Researcher: The target is a nucleoplasmin-like domain-containing protein from Nyssaceae.

Target sequence: MVFWGMEVQPGELSVCPMIRRGAKIYITQATLGDGPTEEKCILLCAGGRLRTPPIFLCSLPAGRKDSCPLNLEIDDEVIFSVAGERSIHISGFVRE

Starting nanobody, numbered sequentially along the chain: QVQLQESGGGLVQPGGSLRLSCAASGTNFKYSAMGWYRQAPGKERELVASIVNDRRPWYAESVEGRFTISRDNVKNTLYLQMNSLKPEDTAMYYCRDYLYDSWGQGTQVTVSS

The two are predicted to dock like this:
Amino acid sequence: MVFWGMEVQPGELSVCPMIRRGAKIYITQATLGDGPTEEKCILLCAGGRLRTPPIFLCSLPAGRKDSCPLNLEIDDEVIFSVAGERSIHISGFVRE
Amino acid sequence: QVQLQESGGGLVQPGGSLRLSCAASGTNFKYSAMGWYRQAPGKERELVASIVNDRRPWYAESVEGRFTISRDNVKNTLYLQMNSLKPEDTAMYYCRDYLYDSWGQGTQVTVSS
Repeated sequence: MVFWGMEVQPGELSVCPMIRRGAKIYITQATLGDGPTEEKCILLCAGGRLRTPPIFLCSLPAGRKDSCPLNLEIDDEVIFSVAGERSIHISGFVRE
Repeated sequence: QVQLQESGGGLVQPGGSLRLSCAASGTNFKYSAMGWYRQAPGKERELVASIVNDRRPWYAESVEGRFTISRDNVKNTLYLQMNSLKPEDTAMYYCRDYLYDSWGQGTQVTVSS
């Protein structure tokens, strides 16, 4: 298993990369990035072969809850987004 | 404290166009994620289009290629351009701000010959 992570910037579309055929990304945590505001941030995921509408994965009220556990297995080209003013780091590992 | 006000609905013939607007106040609009929903009589409210950033909006299959979601971060306004309208598009249309979980009161779109 190899470490994997991505920073999802606010106001940007972050496509989860395809590693290679047969590999999967396991996302285990979302962590609020640094920033100037105490407003909450929301991690969303959409797309892939099922054309998933934007789904809230976690809501992170800054200063109160700065991380949340995730249990995502990704083998598809999904899109991550952040609503709010701060980035969210998503992390986990790649395995075959 | 977030307020959303839709406008631009009306009666239109099949094949016509309408542009819906949703004016927002009390929100940090630039960093908000927003969507348009619709609800026809006797049906559940459904997501029509959403935009989290300016580059790659999401659309329901029933409207893809006909509707365009956009936003103006200077005017704090969300738009839905609706082309090639069909009777099946008749519904109350609502805008939603996901960050603050807020809804507008809706604007009626009626497509009838």

Modeller: Every structure and outcome here reflects a computed view of the interface, not a laboratory measurement.

Researcher: Relative to the starting nanobody, would R56->S + L99->S, in its CDR2 and CDR3 loops, be expected to raise or lower binding?

Modeller: The starting design has no reliable placement on the target, so neither old residue has known partners. The pair most likely lowers binding and is dropped. The mutant cannot be placed reliably either. Two small serines remove a positive charge and a hydrophobic side chain, and either loss could matter.

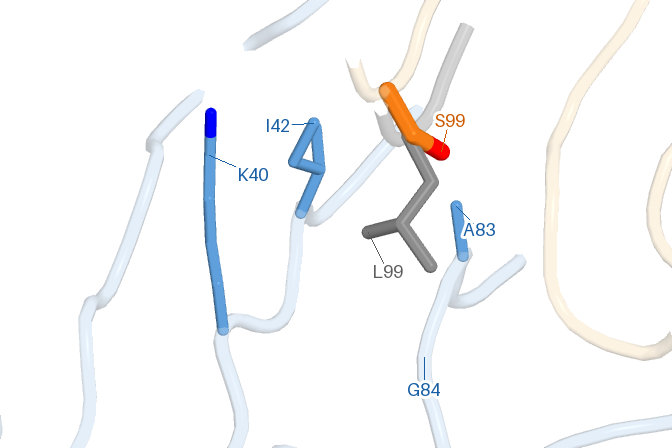
Binder mutation L99->S is shown with target K40, I42, A83 and G84, with the old side chain gray, the new one orange and target residues blue. Here and below, any dashes link polar atoms that lie close in one sampled model; the discussion ignores those that don't recur across predictions.

Researcher: True or false: V52->K + Y59->W, both in CDR2, would boost the binder's affinity.

Modeller: False; predicted affinity goes down, so the starting design stays. Lysine puts a charge where a small hydrophobic residue sits, and tryptophan enlarges an aromatic side chain. With the pose uncertain before and after, contacts cannot explain the loss.

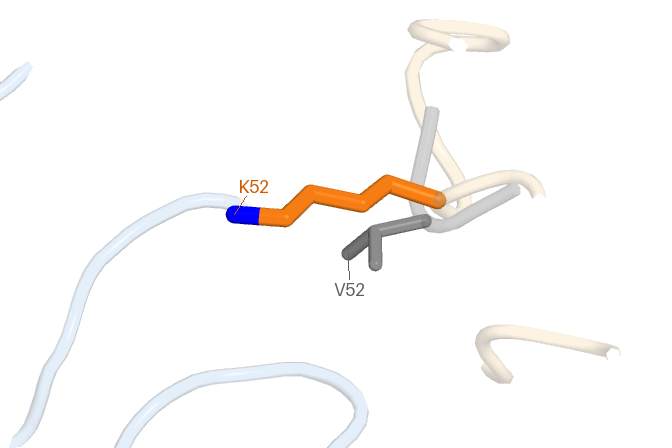
Binder mutation V52->K is shown with the old binder laid onto the new pose and no target residue close enough to draw.

Researcher: In short, what is the expected effect of N53->S alone, also in CDR2?

Modeller: It is expected to have essentially no effect on binding and is not kept. One neutral polar side chain replaces another, and the binder's placement remains unresolved.

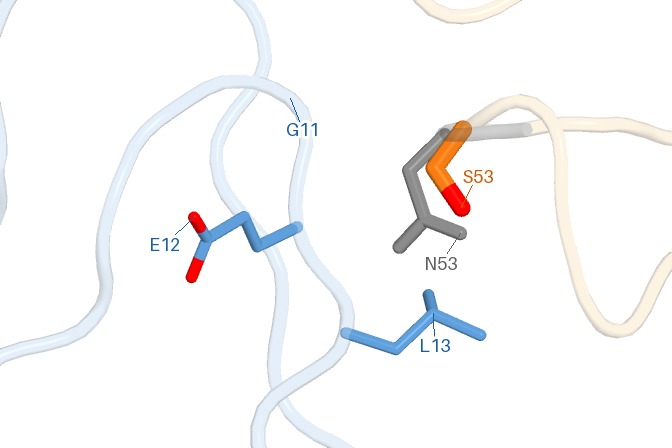
Binder mutation N53->S is shown with target G11, E12 and L13.

Researcher: Suppose V52->Y + N53->D were introduced into that loop. What would happen to binding?

Modeller: It would probably weaken, so both are set aside. The pair adds a bulky ring and a negative charge side by side, but no trustworthy pose shows whether either is at fault.

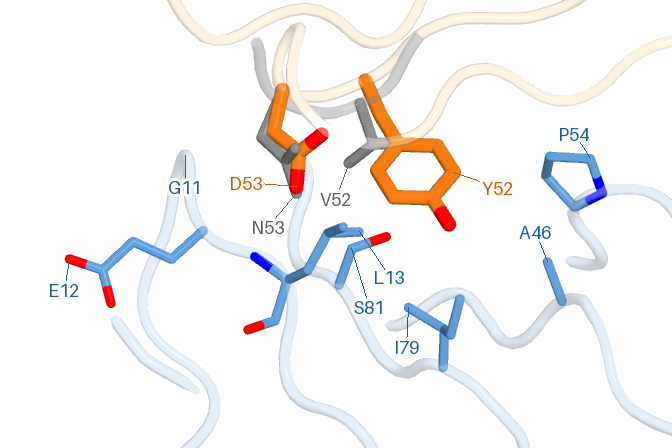
Binder mutations V52->Y + N53->D are shown with target G11, E12, L13, A46, P54, I79 and S81.

Researcher: Is the version with W58->Y + L99->A, in CDR2 and CDR3, a better binder than the best design so far?

Modeller: No, it is predicted to be a poorer binder, and its contacts are uncertain. Both mutations trim hydrophobic surface, which might leave less to bury against the target. The starting design remains the reference.

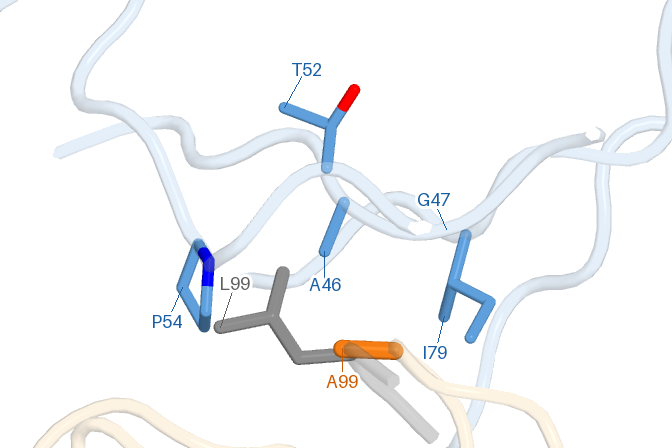
Binder mutation L99->A is shown with target A46, G47, T52, P54 and I79, with the old binder laid onto the new pose.

Researcher: Would R56->E by itself be expected to raise or lower binding?

Modeller: Neither; it would likely leave binding unchanged, and it is not adopted. No dependable pose emerges, but tolerance of a full charge reversal suggests that this CDR2 arginine's positive charge contributes little.

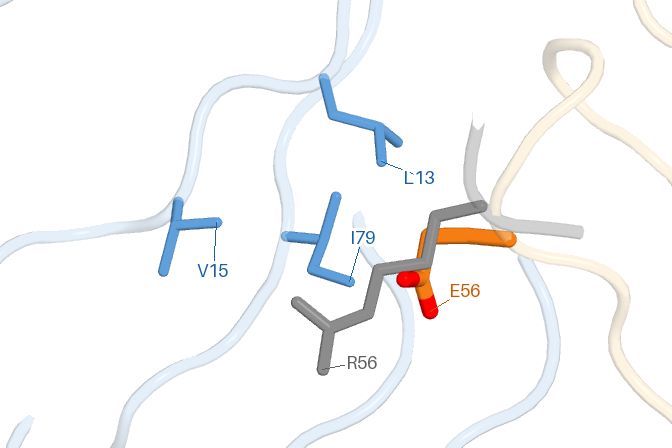
Binder mutation R56->E is shown with target L13, V15 and I79.

Researcher: True or false: A33->R + R56->F, in CDR1 and CDR2, would boost affinity.

Modeller: False; modelled affinity falls, and the pair is discarded. A tiny alanine becomes a long, charged arginine, while position 56 turns aromatic. Crowding at 33 is conceivable, but the geometry is too uncertain to say.

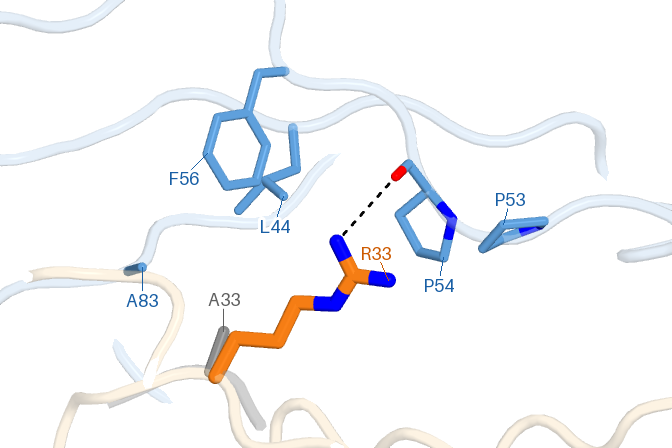
Binder mutation A33->R is shown with target L44, P53, P54, F56 and A83.

Researcher: Briefly, what is the expected effect of N53->E + Y98->Q, in CDR2 and CDR3?

Modeller: They are expected to diminish binding, so neither is kept. The binder gains a negative charge and loses an aromatic ring that could supply packing. Its placement is unsettled, and the two effects cannot be separated.

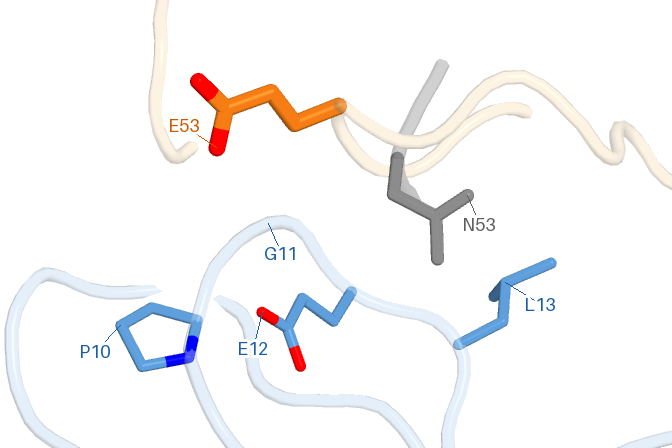
Binder mutation N53->E is shown with target P10, G11, E12 and L13.

Researcher: Suppose the binder carried N28->V + V52->T. What would happen?

Modeller: Binding would probably weaken, leaving the starting design ahead. CDR1 loses an amide able to form hydrogen bonds, and CDR2 gains a hydroxyl in place of a methyl group. There are no reliable contacts to account for the result.

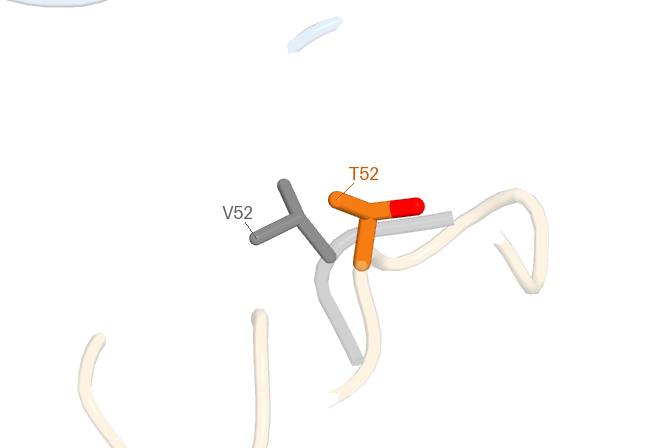
Binder mutation V52->T is shown with the old binder laid onto the new pose and no target residue near enough to draw.

Researcher: Does the R56->K + L99->V version bind better than the best design so far?

Modeller: No, it is predicted to bind less well and is dropped, again without a clear pose. Both mutations are conservative, keeping the charge in CDR2 and the hydrophobic character in CDR3. Serine, alanine and valine at 99 all appear in poorer designs, which hints that leucine's reach matters, although each comes with a second mutation.

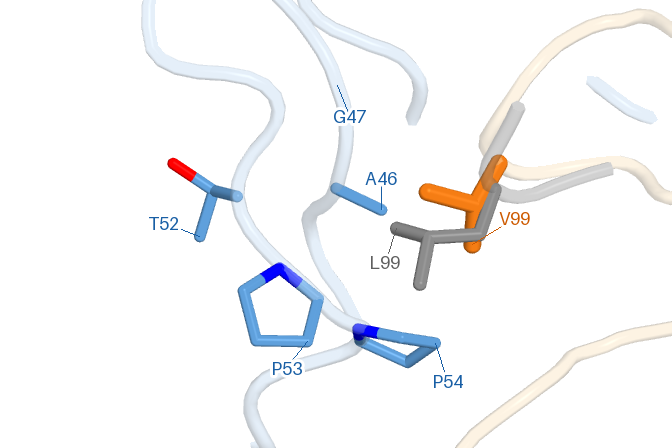
Binder mutation L99->V is shown with target A46, G47, T52, P53 and P54, with the old binder laid onto the new pose.

Researcher: Would Y31->L alone, in CDR1, be expected to raise or lower binding?

Modeller: Lower it, most likely, so tyrosine stays. Contacts cannot be assigned to either version, but this single mutation suggests that the ring or its hydroxyl offers something that leucine lacks.

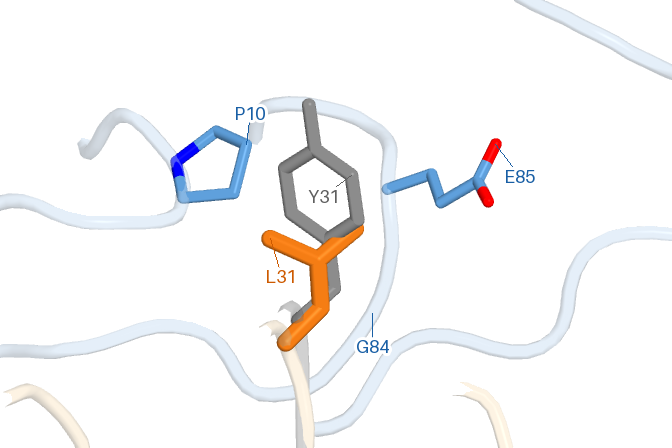
Binder mutation Y31->L is shown with target P10, G84 and E85.

Researcher: True or false: V52->L + R56->H, at CDR2 positions with no established partners, would boost affinity.

Modeller: True, predicted affinity goes up, and this becomes the best design so far. The binder now takes a credible pose. Its L52 rests against target L13, P54 and S81, while its H56 lies against target L13 and I79. A longer hydrophobic side chain and a compact ring plausibly suit this largely nonpolar patch, though neither mutation can take the credit alone.

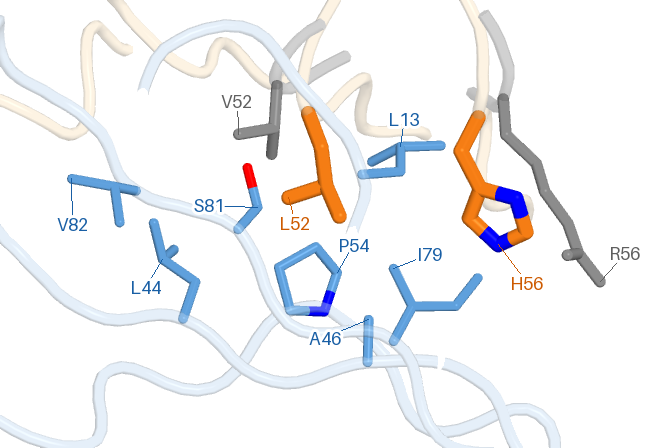
Binder mutations V52->L + R56->H are shown with target L13, L44, A46, P54, I79, S81 and V82.

Researcher: Building on that design, what is the expected effect of S50->A + Y98->H?

Modeller: Binder S50 in CDR2 touches target P54, and binder Y98 in CDR3 touches target P54 and F56. The pair is expected to diminish binding and is not kept. A50 still meets P54, whereas H98 retains only F56. The smaller, more polar ring may cover this hydrophobic surface less well, but losing the serine hydroxyl could also contribute.

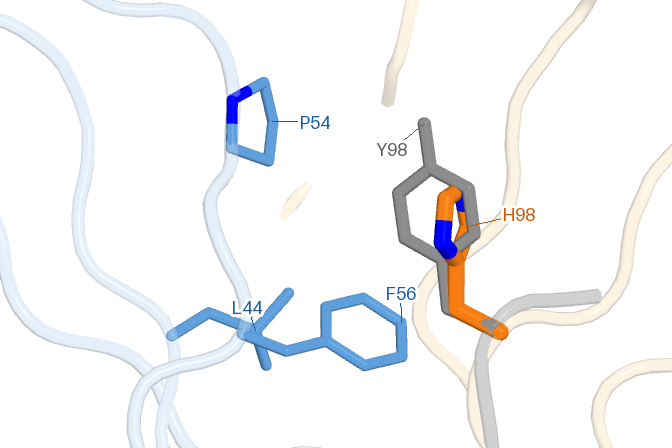
Binder mutation Y98->H is shown with target L44, P54 and F56.

Researcher: Suppose L52->I + H56->F were introduced into CDR2. What would happen to binding?

Modeller: Binder L52 contacts target L13, P54 and S81, and binder H56 contacts target L13 and I79. There would probably be little change at all, so L52 and H56 stay. Phenylalanine keeps the histidine's partners, while isoleucine holds on to P54 alone. The patch may accept several similar shapes, or a gain at one position may offset a loss at the other.

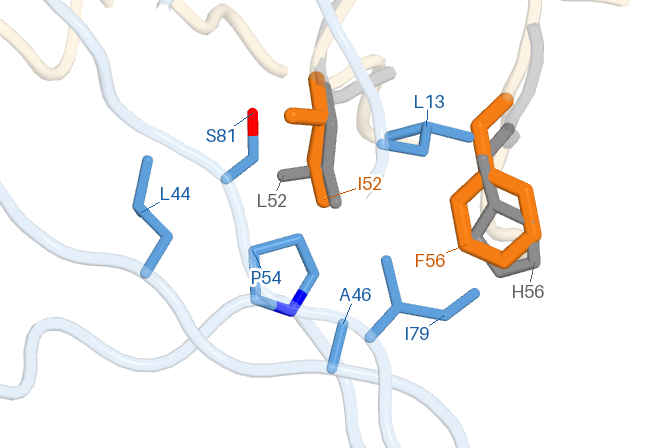
Binder mutations L52->I + H56->F are shown with target L13, L44, A46, P54, I79 and S81.

Researcher: Is the N53->S + D54->S version a better binder than the best design so far?

Modeller: In the binder's CDR2, N53 leans on target L13, and D54 has no consistent partner. Yes, the new version is predicted to be a far better binder, and both serines are carried forward. S53 forms a hydrogen bond to the backbone of target G11, and S54 settles against target E12 and L13.

Small polar side chains may let the loop approach more closely, and removing aspartate may ease repulsion from E12. N53->S alone makes no appreciable difference in the starting design, so the gain may depend on D54->S, on the pairing, or on having L52 and H56 in place.

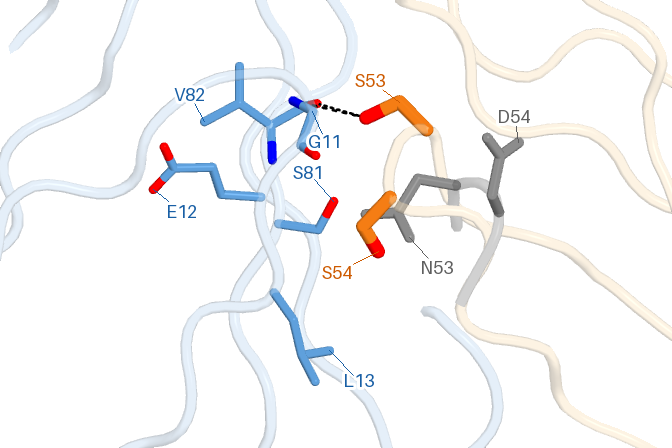
Binder mutations N53->S + D54->S are shown with target G11, E12, L13, S81 and V82.

Researcher: Relative to this new design, would A33->L in CDR1 be expected to raise or lower binding?

Modeller: Binder A33 only grazes target L44 and A83. The mutation most likely lowers binding by a wide margin, so alanine stays. L33 does press against L44. Elsewhere, binder L52 gains contact with target A83, and binder W58 gains a hydrogen bond to the backbone of target T52. However, binder S50 and L52 both lose target P54, and binder S54 loses target E12. The extra bulk seems to shift the binder, disturbing CDR2 packing that the new contacts do not make up for.

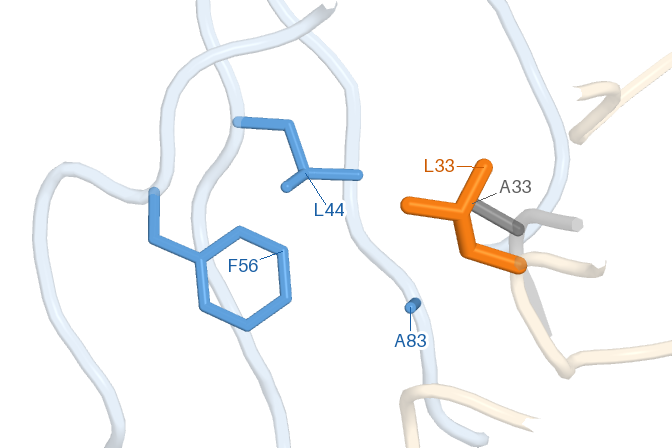
Binder mutation A33->L is shown with target L44, F56 and A83.

Researcher: True or false: Y31->L + L99->F, in CDR1 and CDR3, would boost affinity.

Modeller: Binder Y31 lies against target P10, G84 and E85, with a backbone-to-backbone hydrogen bond to G84. Binder L99 nestles among target K40, I42, A83 and G84, and its backbone hydrogen-bonds to K40. The statement is false; predicted affinity drops sharply, and the pair is rejected.

Those hydrogen bonds survive, but L31 loses P10, F99 trades G84 for target E39, and binder N28 no longer rests on E85. Side-chain fit is therefore the likelier problem. Y31->L is also unfavorable alone in the starting design, so phenylalanine's share of the loss is unclear.

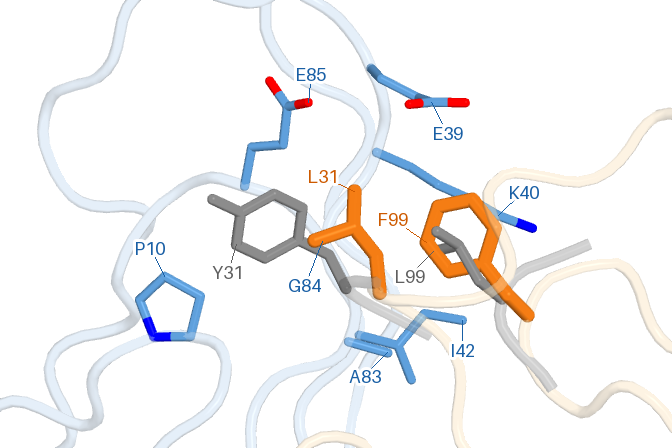
Binder mutations Y31->L + L99->F are shown with target P10, E39, K40, I42, A83, G84 and E85.

Researcher: In short, what is the expected effect of R55->G in CDR2?

Modeller: Binder R55 makes no lasting contact with the target. The mutation is expected to enhance binding and is kept. G55 has no regular partner either, so direct contacts do not explain the gain. Glycine allows backbone angles that other residues disfavor, which might help the loop position its neighbors.

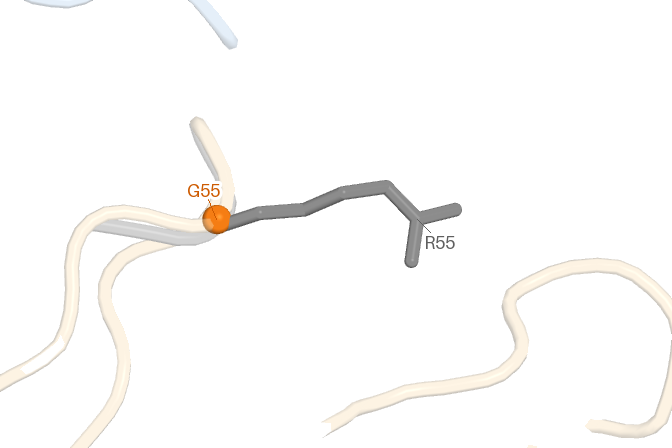
Binder mutation R55->G is shown with no target residue close enough to draw.

Researcher: Which design comes out best overall?

Modeller: The one carrying V52->L + N53->S + D54->S + R55->G + R56->H, all in CDR2. It is predicted to bind far better than the starting nanobody, and its interface is modelled with confidence.

Final sequence: QVQLQESGGGLVQPGGSLRLSCAASGTNFKYSAMGWYRQAPGKERELVASILSSGHPWYAESVEGRFTISRDNVKNTLYLQMNSLKPEDTAMYYCRDYLYDSWGQGTQVTVSS

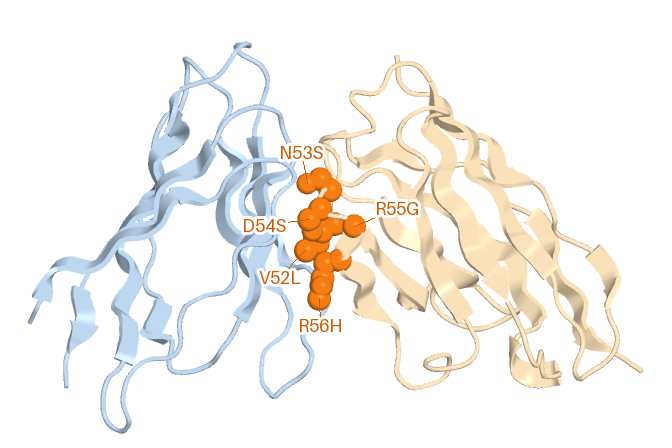
The whole final complex is shown with the target pale blue, the binder pale orange and the side chains that differ from the start as orange spheres.

Researcher: What does this target want from a binder?

Modeller: The predictions favor a CDR2 with small residues between two packing side chains. At binder position 52, leucine meets target P54 and S81, and at 56 a ring covers target L13 and I79. Isoleucine with phenylalanine does about as well as leucine with histidine. In between, S53 hydrogen-bonds to the backbone of target G11 and V82, S54 fits against target E12 and L13, and glycine is preferred to arginine at 55.

Unchanged residues carry the rest. Binder S50 touches target P54, and the broad ring of binder W58 lies along target T52, P53 and P54, with a hydrogen bond to the backbone of target R51. The binder's framework E64 forms a salt bridge with that arginine. In CDR1, polar N28 hydrogen-bonds to target E85, and aromatic Y31 covers target P10, G84 and E85. In CDR3, aromatic Y98 meets target F56, hydrophobic L99 sits among target K40, I42, A83 and G84, and Y100 hydrogen-bonds to target E39.

The predictions argue most directly against leucine at binder position 31 and added bulk at 33. They also favor keeping W58, Y98 and L99 and avoiding charged or polar residues at 52, though that evidence comes only from paired mutations.